User: The target is an XRE family transcriptional regulator from Oceanospirillales.

Target sequence: MGQLDTTRRSHVYELLKENAIGPEELAYCLGKEPKVMNAMLRQGSHLHISDDLARQIEQAFSKPAYWLDGELDSHDEPGSVTQH

Starting nanobody, numbered sequentially along the chain: QVQLVESGGGLVQPGGSLRLSCAASGSRRRILLMGWYRQAPGKQRELVAHITIINITNYADSVKGRFTISRDNAKNTVYLQMNSLKPEDTAVYYCNEERVYFDSDGYRYYRAGDSWGQGTQVTVSS

The predicted pose of the binder on its target:
Amino acid sequence: MGQLDTTRRSHVYELLKENAIGPEELAYCLGKEPKVMNAMLRQGSHLHISDDLARQIEQAFSKPAYWLDGELDSHDEPGSVTQH
Amino acid sequence: QVQLVESGGGLVQPGGSLRLSCAASGSRRRILLMGWYRQAPGKQRELVAHITIINITNYADSVKGRFTISRDNAKNTVYLQMNSLKPEDTAVYYCNEERVYFDSDGYRYYRAGDSWGQGTQVTVSS
């Protein structure tokens, strides 16, 4: 649970940096409350990034589905797992 | 380095309609916030309408109910349907990738990006 939210949050921050926008602008463009988005994306937040929101963010940045969730095999997988 | 190409302008009688198009290229990402602006002779460029990636829209009071902004995300293209046109709608119309900022009091501010196209002339006269 915490790992998925951590992975999602990290990828969202990368998108924000690449596009030079902040959490409030993202919230506005997605029809979400800026304060909720800030709380959700804050480092160390315990708030979950829902599957629905993850899919919306991926679509907004033209990423394939589950892009925010990817790279699970690069962190703490004891064997090798290849995803295609 | 988004390139913006406006089209669809022309000469029309009062009460007529026009549909403007704004094609954005030079980037594979979708534009999160796109706006239409207009500039009449002797006046400052003003925001007419904008639309988010999920079709949340906002309109200037002067065009509300007459203009409709829409988008086709697959084509990275934004449209402005202008109905019930009036002589005061005469202007060069531009599209722009916008930014939105929030101040500490929670007010939203919109700012046009630096990249402008040539615009498309709309002239409403008898």

Model: All structures and effects here come from a prediction model, and real binding may differ.

User: What happens with isoleucine in place of the binder's Leu33 and phenylalanine in place of its Tyr110?

Model: Predicted affinity rises, making this the running best. Ile33 in CDR1 keeps leucine's contact with target Tyr28 and adds target Cys29. Phe110 in CDR3 still packs against that tyrosine but loses the hydrogen bond, which appears dispensable. Either mutation could explain the gain.

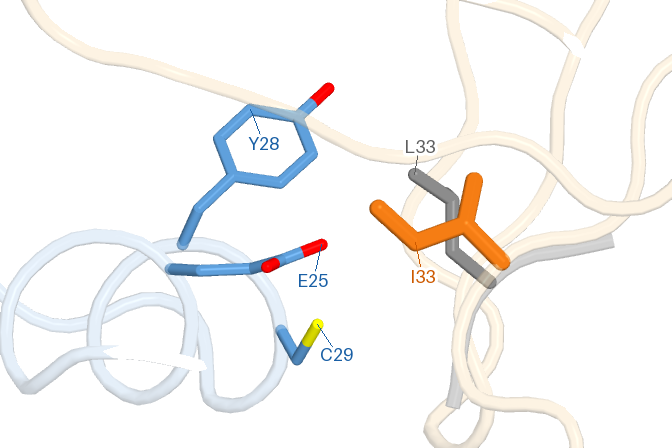
Isoleucine in place of Leu33 near target Tyr28 and Cys29, with the old side chain gray, the new orange and target residues blue. These views use one predicted model apiece and draw its polar contacts as dashes; the discussion ignores those that don't recur across predictions.

User: What about valine in place of Ile54, asparagine in place of Val100 and phenylalanine in place of Arg108?

Model: Predicted affinity falls sharply, and no reliable binding pose emerges. Ile54 in CDR2 touches target Leu30, while Val100 and Arg108 in CDR3 both lie against target Tyr28. Polar asparagine may suit that ring poorly, though its effect isn't isolated.

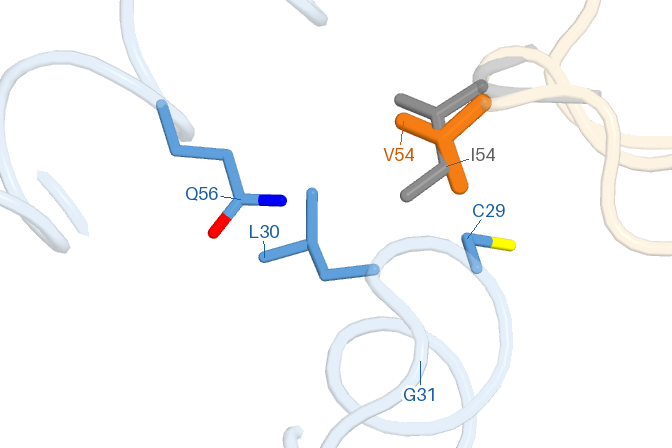
Valine in place of Ile54, overlaid on the earlier pose near target Leu30.

User: And tryptophan in place of Leu32, with glutamate in place of Asn58?

Model: Predicted affinity rises, and both mutations join the running best. Trp32 in CDR1 keeps leucine's contacts with target Ile21, Cys29 and Phe61 and also reaches Ala60, plausibly filling this hydrophobic patch better. Glu58 in CDR2 hydrogen-bonds to target Tyr28, as asparagine does.

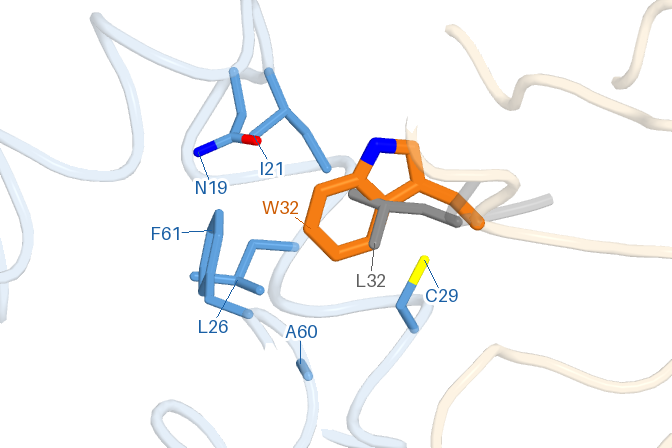
Tryptophan in place of Leu32 among target Ile21, Cys29, Ala60 and Phe61.

User: How about isoleucine in place of Thr52 and tyrosine in place of Phe102?

Model: There is a large fall in predicted affinity, with no dependable pose. Thr52 in CDR2 hydrogen-bonds to the backbone of target Cys29, which isoleucine's side chain cannot do. Phe102 in CDR3 rests on target Glu24 and Pro34, where an added hydroxyl might not fit.

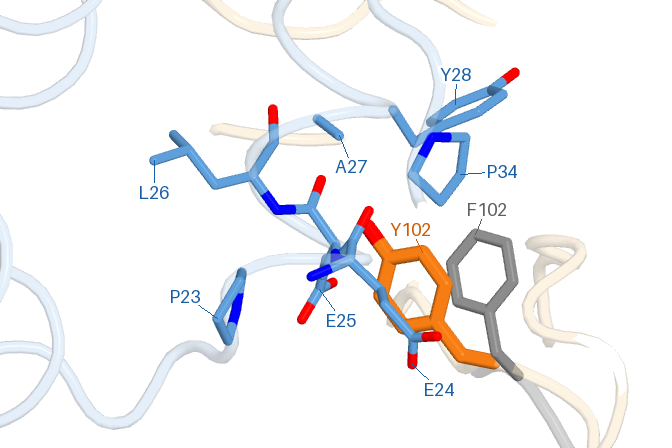
Tyrosine in place of Phe102, overlaid on the earlier pose near target Glu24 and Pro34.

User: Suppose it's asparagine in place of Thr52 and valine in place of Ile54?

Model: Predicted affinity falls. Asn52 bonds to the target backbone at Tyr28 instead of Cys29. Val54 retains target Leu30 but loses Gln56, Gln59 and Ala60. The binder's Arg30 and His50 also give up hydrogen bonds, suggesting a shifted fit.

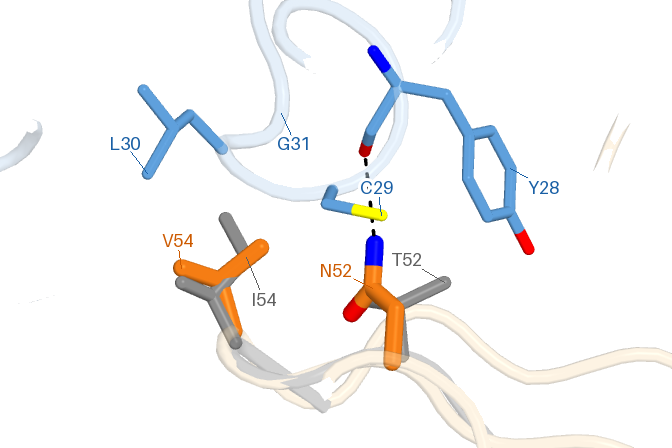
Asparagine in place of Thr52 and valine in place of Ile54 near target Tyr28 to Gly31, with the old binder overlaid on the new pose.

User: What does valine in place of Thr52 do, alongside leucine in place of Ile56?

Model: Predicted affinity falls steeply, leaving the pose uncertain. Valine has threonine's shape without its hydroxyl, so losing the bond to target Cys29 is a plausible cause. Leucine could also disturb the contact Ile56 makes with target Leu30.

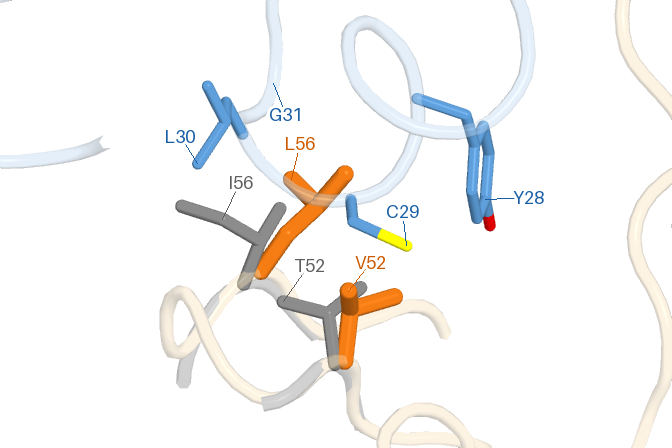
Valine in place of Thr52 and leucine in place of Ile56, overlaid on the earlier pose near target Cys29 and Leu30.

User: And methionine in place of Ile53, with glycine in place of Arg99?

Model: Predicted affinity falls a long way, and the model cannot place the binder reliably. Arg99 in CDR3 forms a salt bridge with target Glu25 and a hydrogen bond to the target's Ala20 backbone. Glycine's lack of a side chain may matter more than altering Ile53, which touches target Ala60.

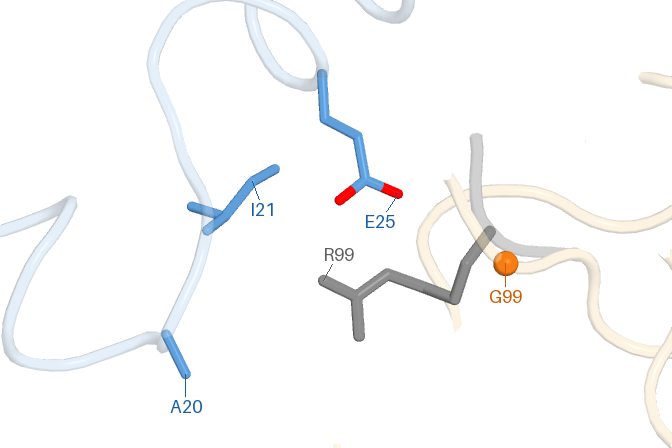
Glycine in place of Arg99, overlaid on the earlier pose near target Ala20 and Glu25.

User: What about asparagine in place of Ile33 and methionine in place of Phe102?

Model: The design suffers a large fall in predicted affinity and has no trustworthy pose. Asparagine brings polarity where Ile33 packs against target Tyr28 and Cys29, and methionine removes the flat ring lying on target Pro34. Either could be costly.

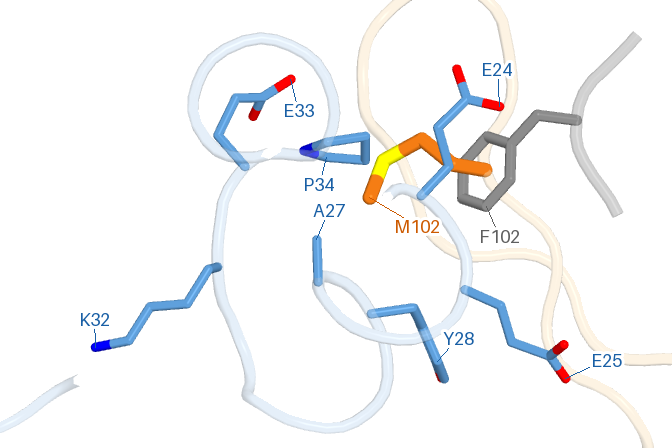
Methionine in place of Phe102, overlaid on the earlier pose near target Glu24 and Pro34.

User: How do leucine in place of Phe102 and threonine in place of Phe110 fare?

Model: Predicted affinity falls heavily, without a settled pose. The binder gives up aromatic rings against target Pro34 and Tyr28, and the smaller replacements probably cover those surfaces less well.

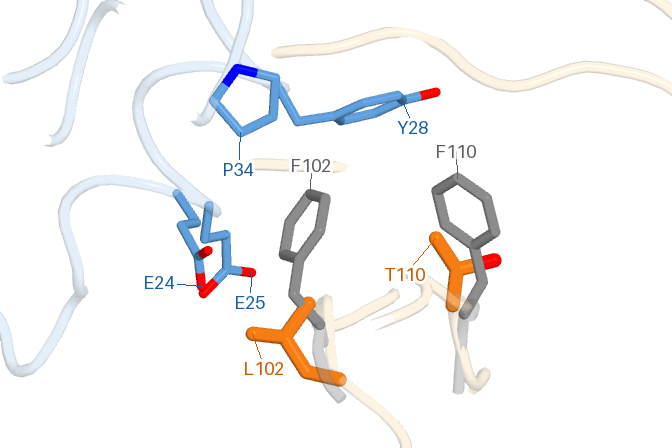
Leucine in place of Phe102 and threonine in place of Phe110, overlaid on the earlier pose near target Tyr28 and Pro34.

User: What of tryptophan in place of Ile33, alanine in place of Phe102 and tyrosine in place of Arg108?

Model: Predicted affinity falls sharply, and no convincing pose appears. Ile33 and Arg108 both touch target Tyr28, so new rings there may crowd it, while alanine probably cannot reach target Pro34.

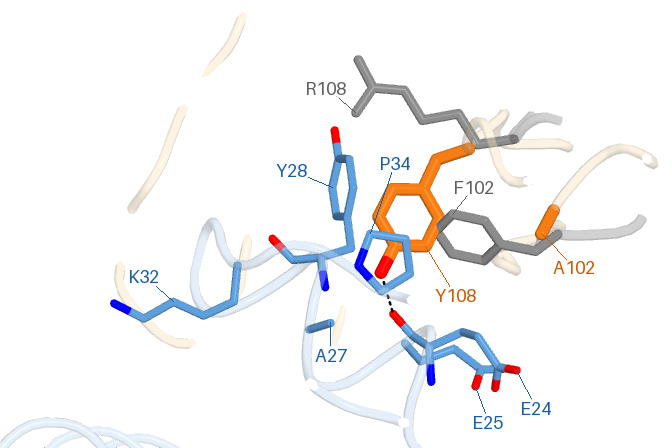
Alanine in place of Phe102 and tyrosine in place of Arg108 near target Tyr28 and Pro34.

User: And leucine in place of Trp32, with asparagine in place of Thr52?

Model: Predicted affinity falls. Leu32 lacks tryptophan's contact with target Ala60. Asn52 bonds to the backbone of target Tyr28 and Cys29, but the binder's Arg30 and His50 again lose hydrogen bonds. That recurrence suggests asparagine unsettles the surrounding fit.

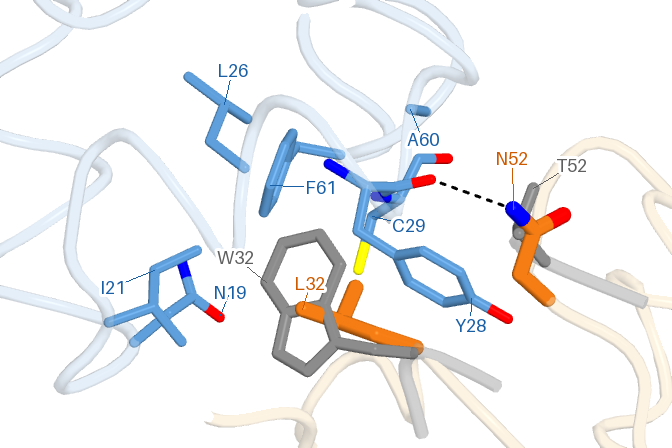
Leucine in place of Trp32 and asparagine in place of Thr52 near target Tyr28, Cys29 and Ala60.

User: What happens with lysine in place of Glu58 and tyrosine in place of Phe102?

Model: Predicted affinity falls greatly, with no reliable pose. Lysine cannot accept a hydrogen bond from target Tyr28 as glutamate can. Tyrosine may again fit poorly by target Glu24 and Pro34, though neither effect is isolated.

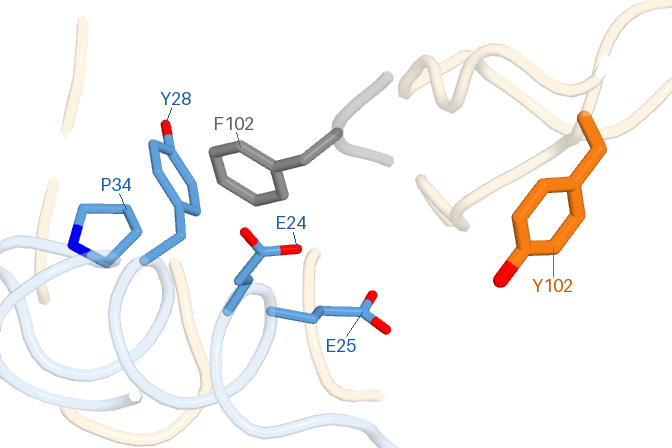
Tyrosine in place of Phe102, overlaid on the earlier pose beside target Glu24 and Pro34.

User: How about tyrosine in place of Ile53 and glutamine in place of Arg99?

Model: A steep fall in predicted affinity follows, and the pose is unresolved. Neutral glutamine cannot replace arginine's salt bridge with target Glu25. Tyrosine could also be too bulky beside target Ala60.

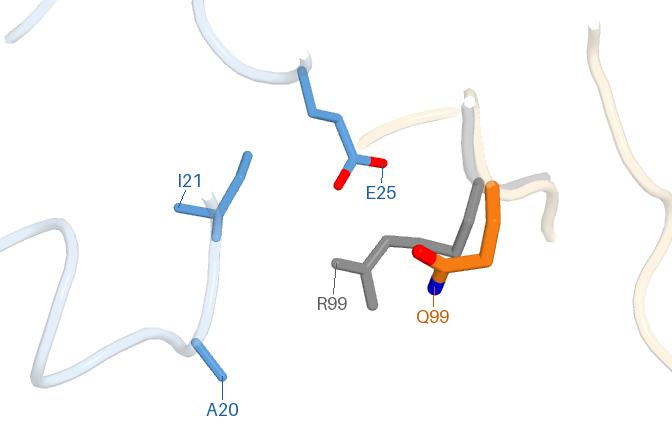
Glutamine in place of Arg99, overlaid on the earlier pose near target Ala20 and Glu25.

User: And serine in place of Thr52, with valine in place of Ile56?

Model: Predicted affinity holds about steady, so the running best stays. Ser52 loses contact with target Tyr28 but keeps the bond to the target's Cys29 backbone, suggesting that a small hydroxyl side chain suffices. Val56 touches target Gly31 instead of Leu30.

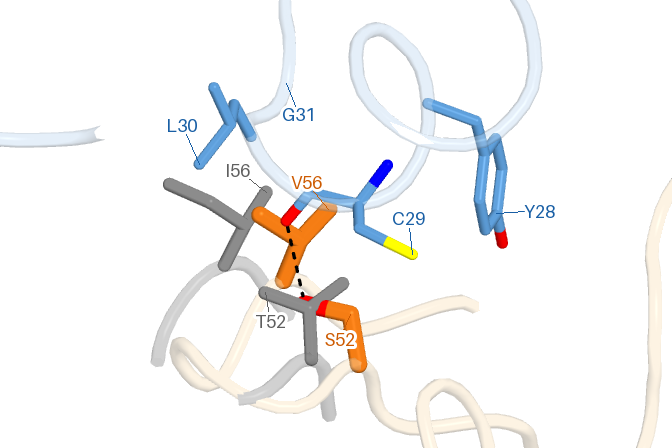
Serine in place of Thr52 and valine in place of Ile56 near target Cys29, Leu30 and Gly31.

User: What about serine in place of Arg28, isoleucine in place of Arg30 and proline in place of Glu98?

Model: Predicted affinity rises, and this design becomes the running best. Ile30 in CDR1 still packs against target Phe61, without arginine's hydrogen bonds to that residue's backbone and target Ser62. The binder's Trp32 gains target Leu26, while its Ile53 and Ile54 lose target Ala60. Binder positions 28 and 98 make no consistent contact before or after, so the contacts leave the gain largely unexplained.

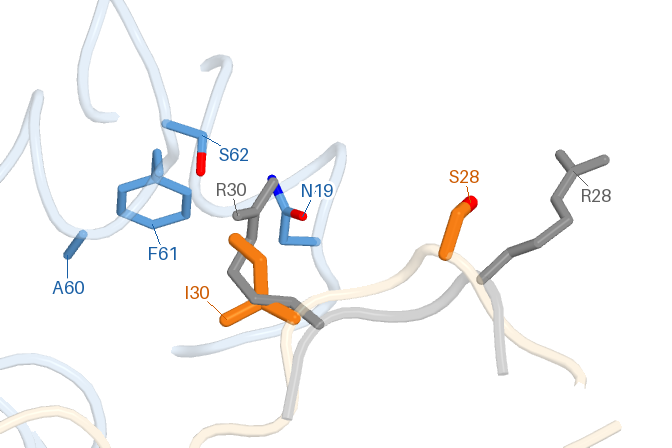
Serine in place of Arg28 and isoleucine in place of Arg30 near target Phe61 and Ser62.

User: Suppose it's phenylalanine in place of Ile54 and methionine in place of Phe102?

Model: Predicted affinity falls sharply. Phe54 adds target Cys29 and Ala60 to Leu30. Met102 keeps target Pro34 but trades Glu24 and Tyr28 for Lys35 and Asn38. The binder also loses Ile30's contact with target Phe61 and Arg99's bond to target Ala20, so the new contacts apparently don't compensate.

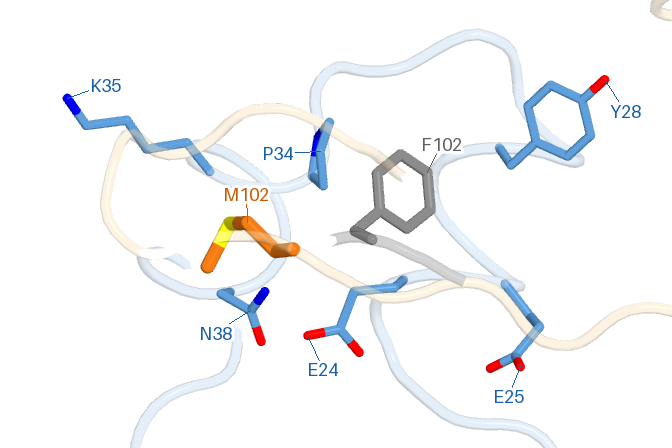
Methionine in place of Phe102 near target Tyr28, Pro34, Lys35 and Asn38.

User: And tryptophan in place of His50, with valine in place of Ile54?

Model: Predicted affinity rises, and both mutations are carried forward. In the preceding running best, His50 in CDR2 has no consistent target contact, whereas Trp50 hydrogen-bonds to target Tyr28, a plausible source of the gain. Val54 keeps target Leu30. Its presence in earlier falls shows why mutations made together are hard to judge individually.

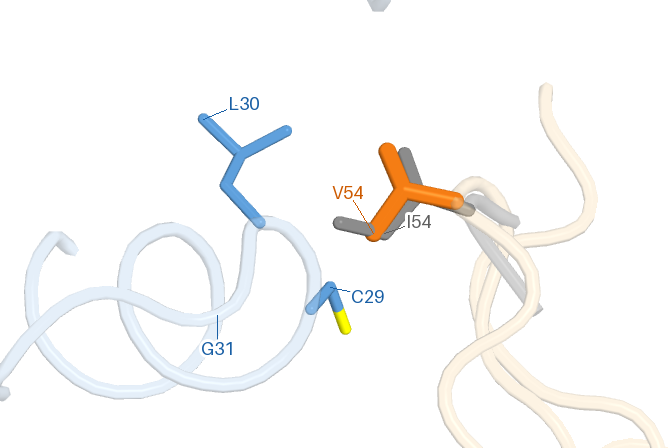
Valine in place of Ile54 near target Cys29, Leu30 and Gly31.

User: What do threonine in place of Ile30 and glycine in place of Phe102 do?

Model: Predicted affinity falls far, with no dependable pose. Glycine removes the side chain spanning target Glu24, Tyr28 and Pro34, and threonine offers target Phe61 less hydrophobic surface.

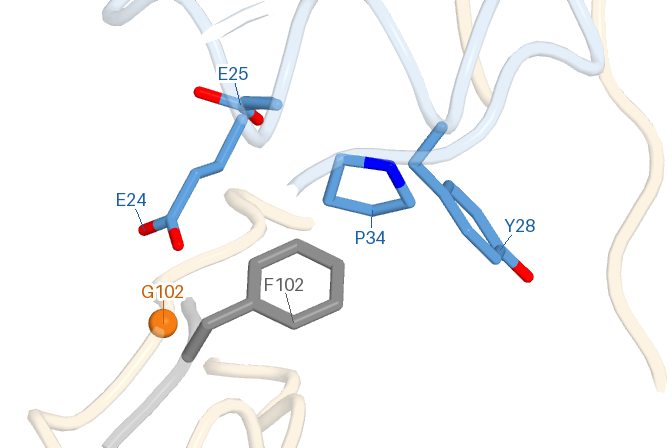
Glycine in place of Phe102, overlaid on the earlier pose near target Glu24, Tyr28 and Pro34.

User: And leucine in place of Ile30, with proline in place of Phe102?

Model: The fall in predicted affinity is large, and the pose is uncertain. Leucine is a mild change beside target Phe61, so proline is the likelier cause: it removes the aromatic ring from target Pro34 and may bend CDR3.

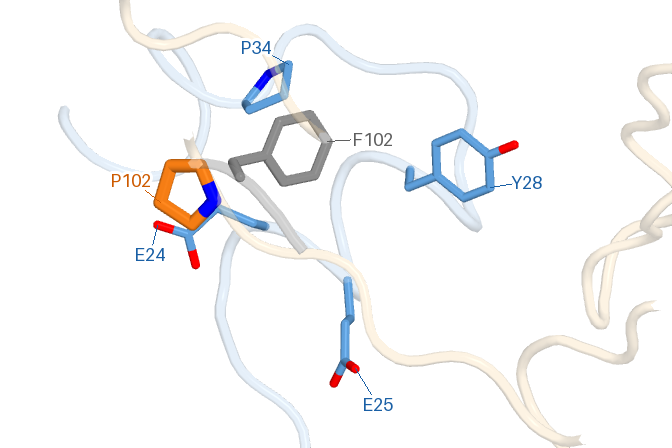
Proline in place of Phe102 near target Glu24, Tyr28 and Pro34.

User: Which design is best overall?

Model: The one that adds Trp50 and Val54, also carrying Ser28, Ile30, Trp32, Ile33, Glu58, Pro98 and Phe110. Its predicted affinity is far above the starting nanobody's, and its interface is modelled with confidence.

Its sequence: QVQLVESGGGLVQPGGSLRLSCAASGSSRIIWIMGWYRQAPGKQRELVAWITIVNITEYADSVKGRFTISRDNAKNTVYLQMNSLKPEDTAVYYCNEPRVYFDSDGYRYFRAGDSWGQGTQVTVSS

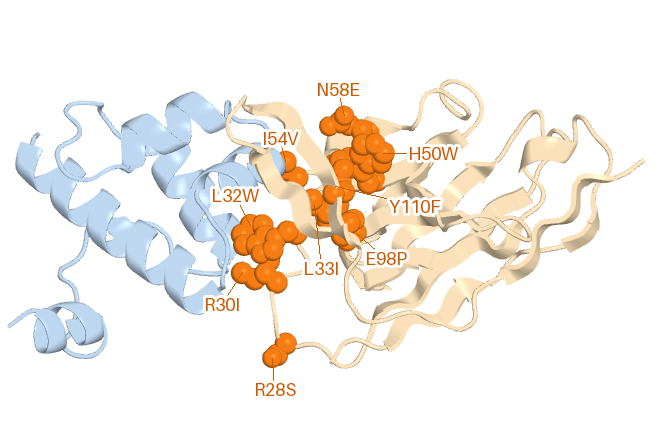
The final complex, with the target pale blue, the binder pale orange and side chains that differ from the start as orange spheres.

User: What does this target want from a binder?

Model: The predictions favor surrounding target Tyr28, with packing from the binder's Ile33, Val100 and Phe110 and hydrogen bonds from its Trp50, Glu58 and Arg108. They favor a large hydrophobic side chain at binder position 32, against target Ile21, Leu26, Cys29, Ala60 and Phe61, flanked by Ile30. Binder position 52 suits threonine or serine for the target's Cys29 backbone, position 54 a modest aliphatic side chain for target Leu30, and position 99 arginine for target Glu25.

They also favor keeping the binder's Phe102 against target Glu24, Tyr28 and Pro34. Every design replacing it falls sharply in predicted affinity, although each carries other mutations too. With the same caveat, the predictions argue against removing the binder's charge at 99, losing its hydroxyl at 52, or putting small polar side chains at 33, 100 or 110.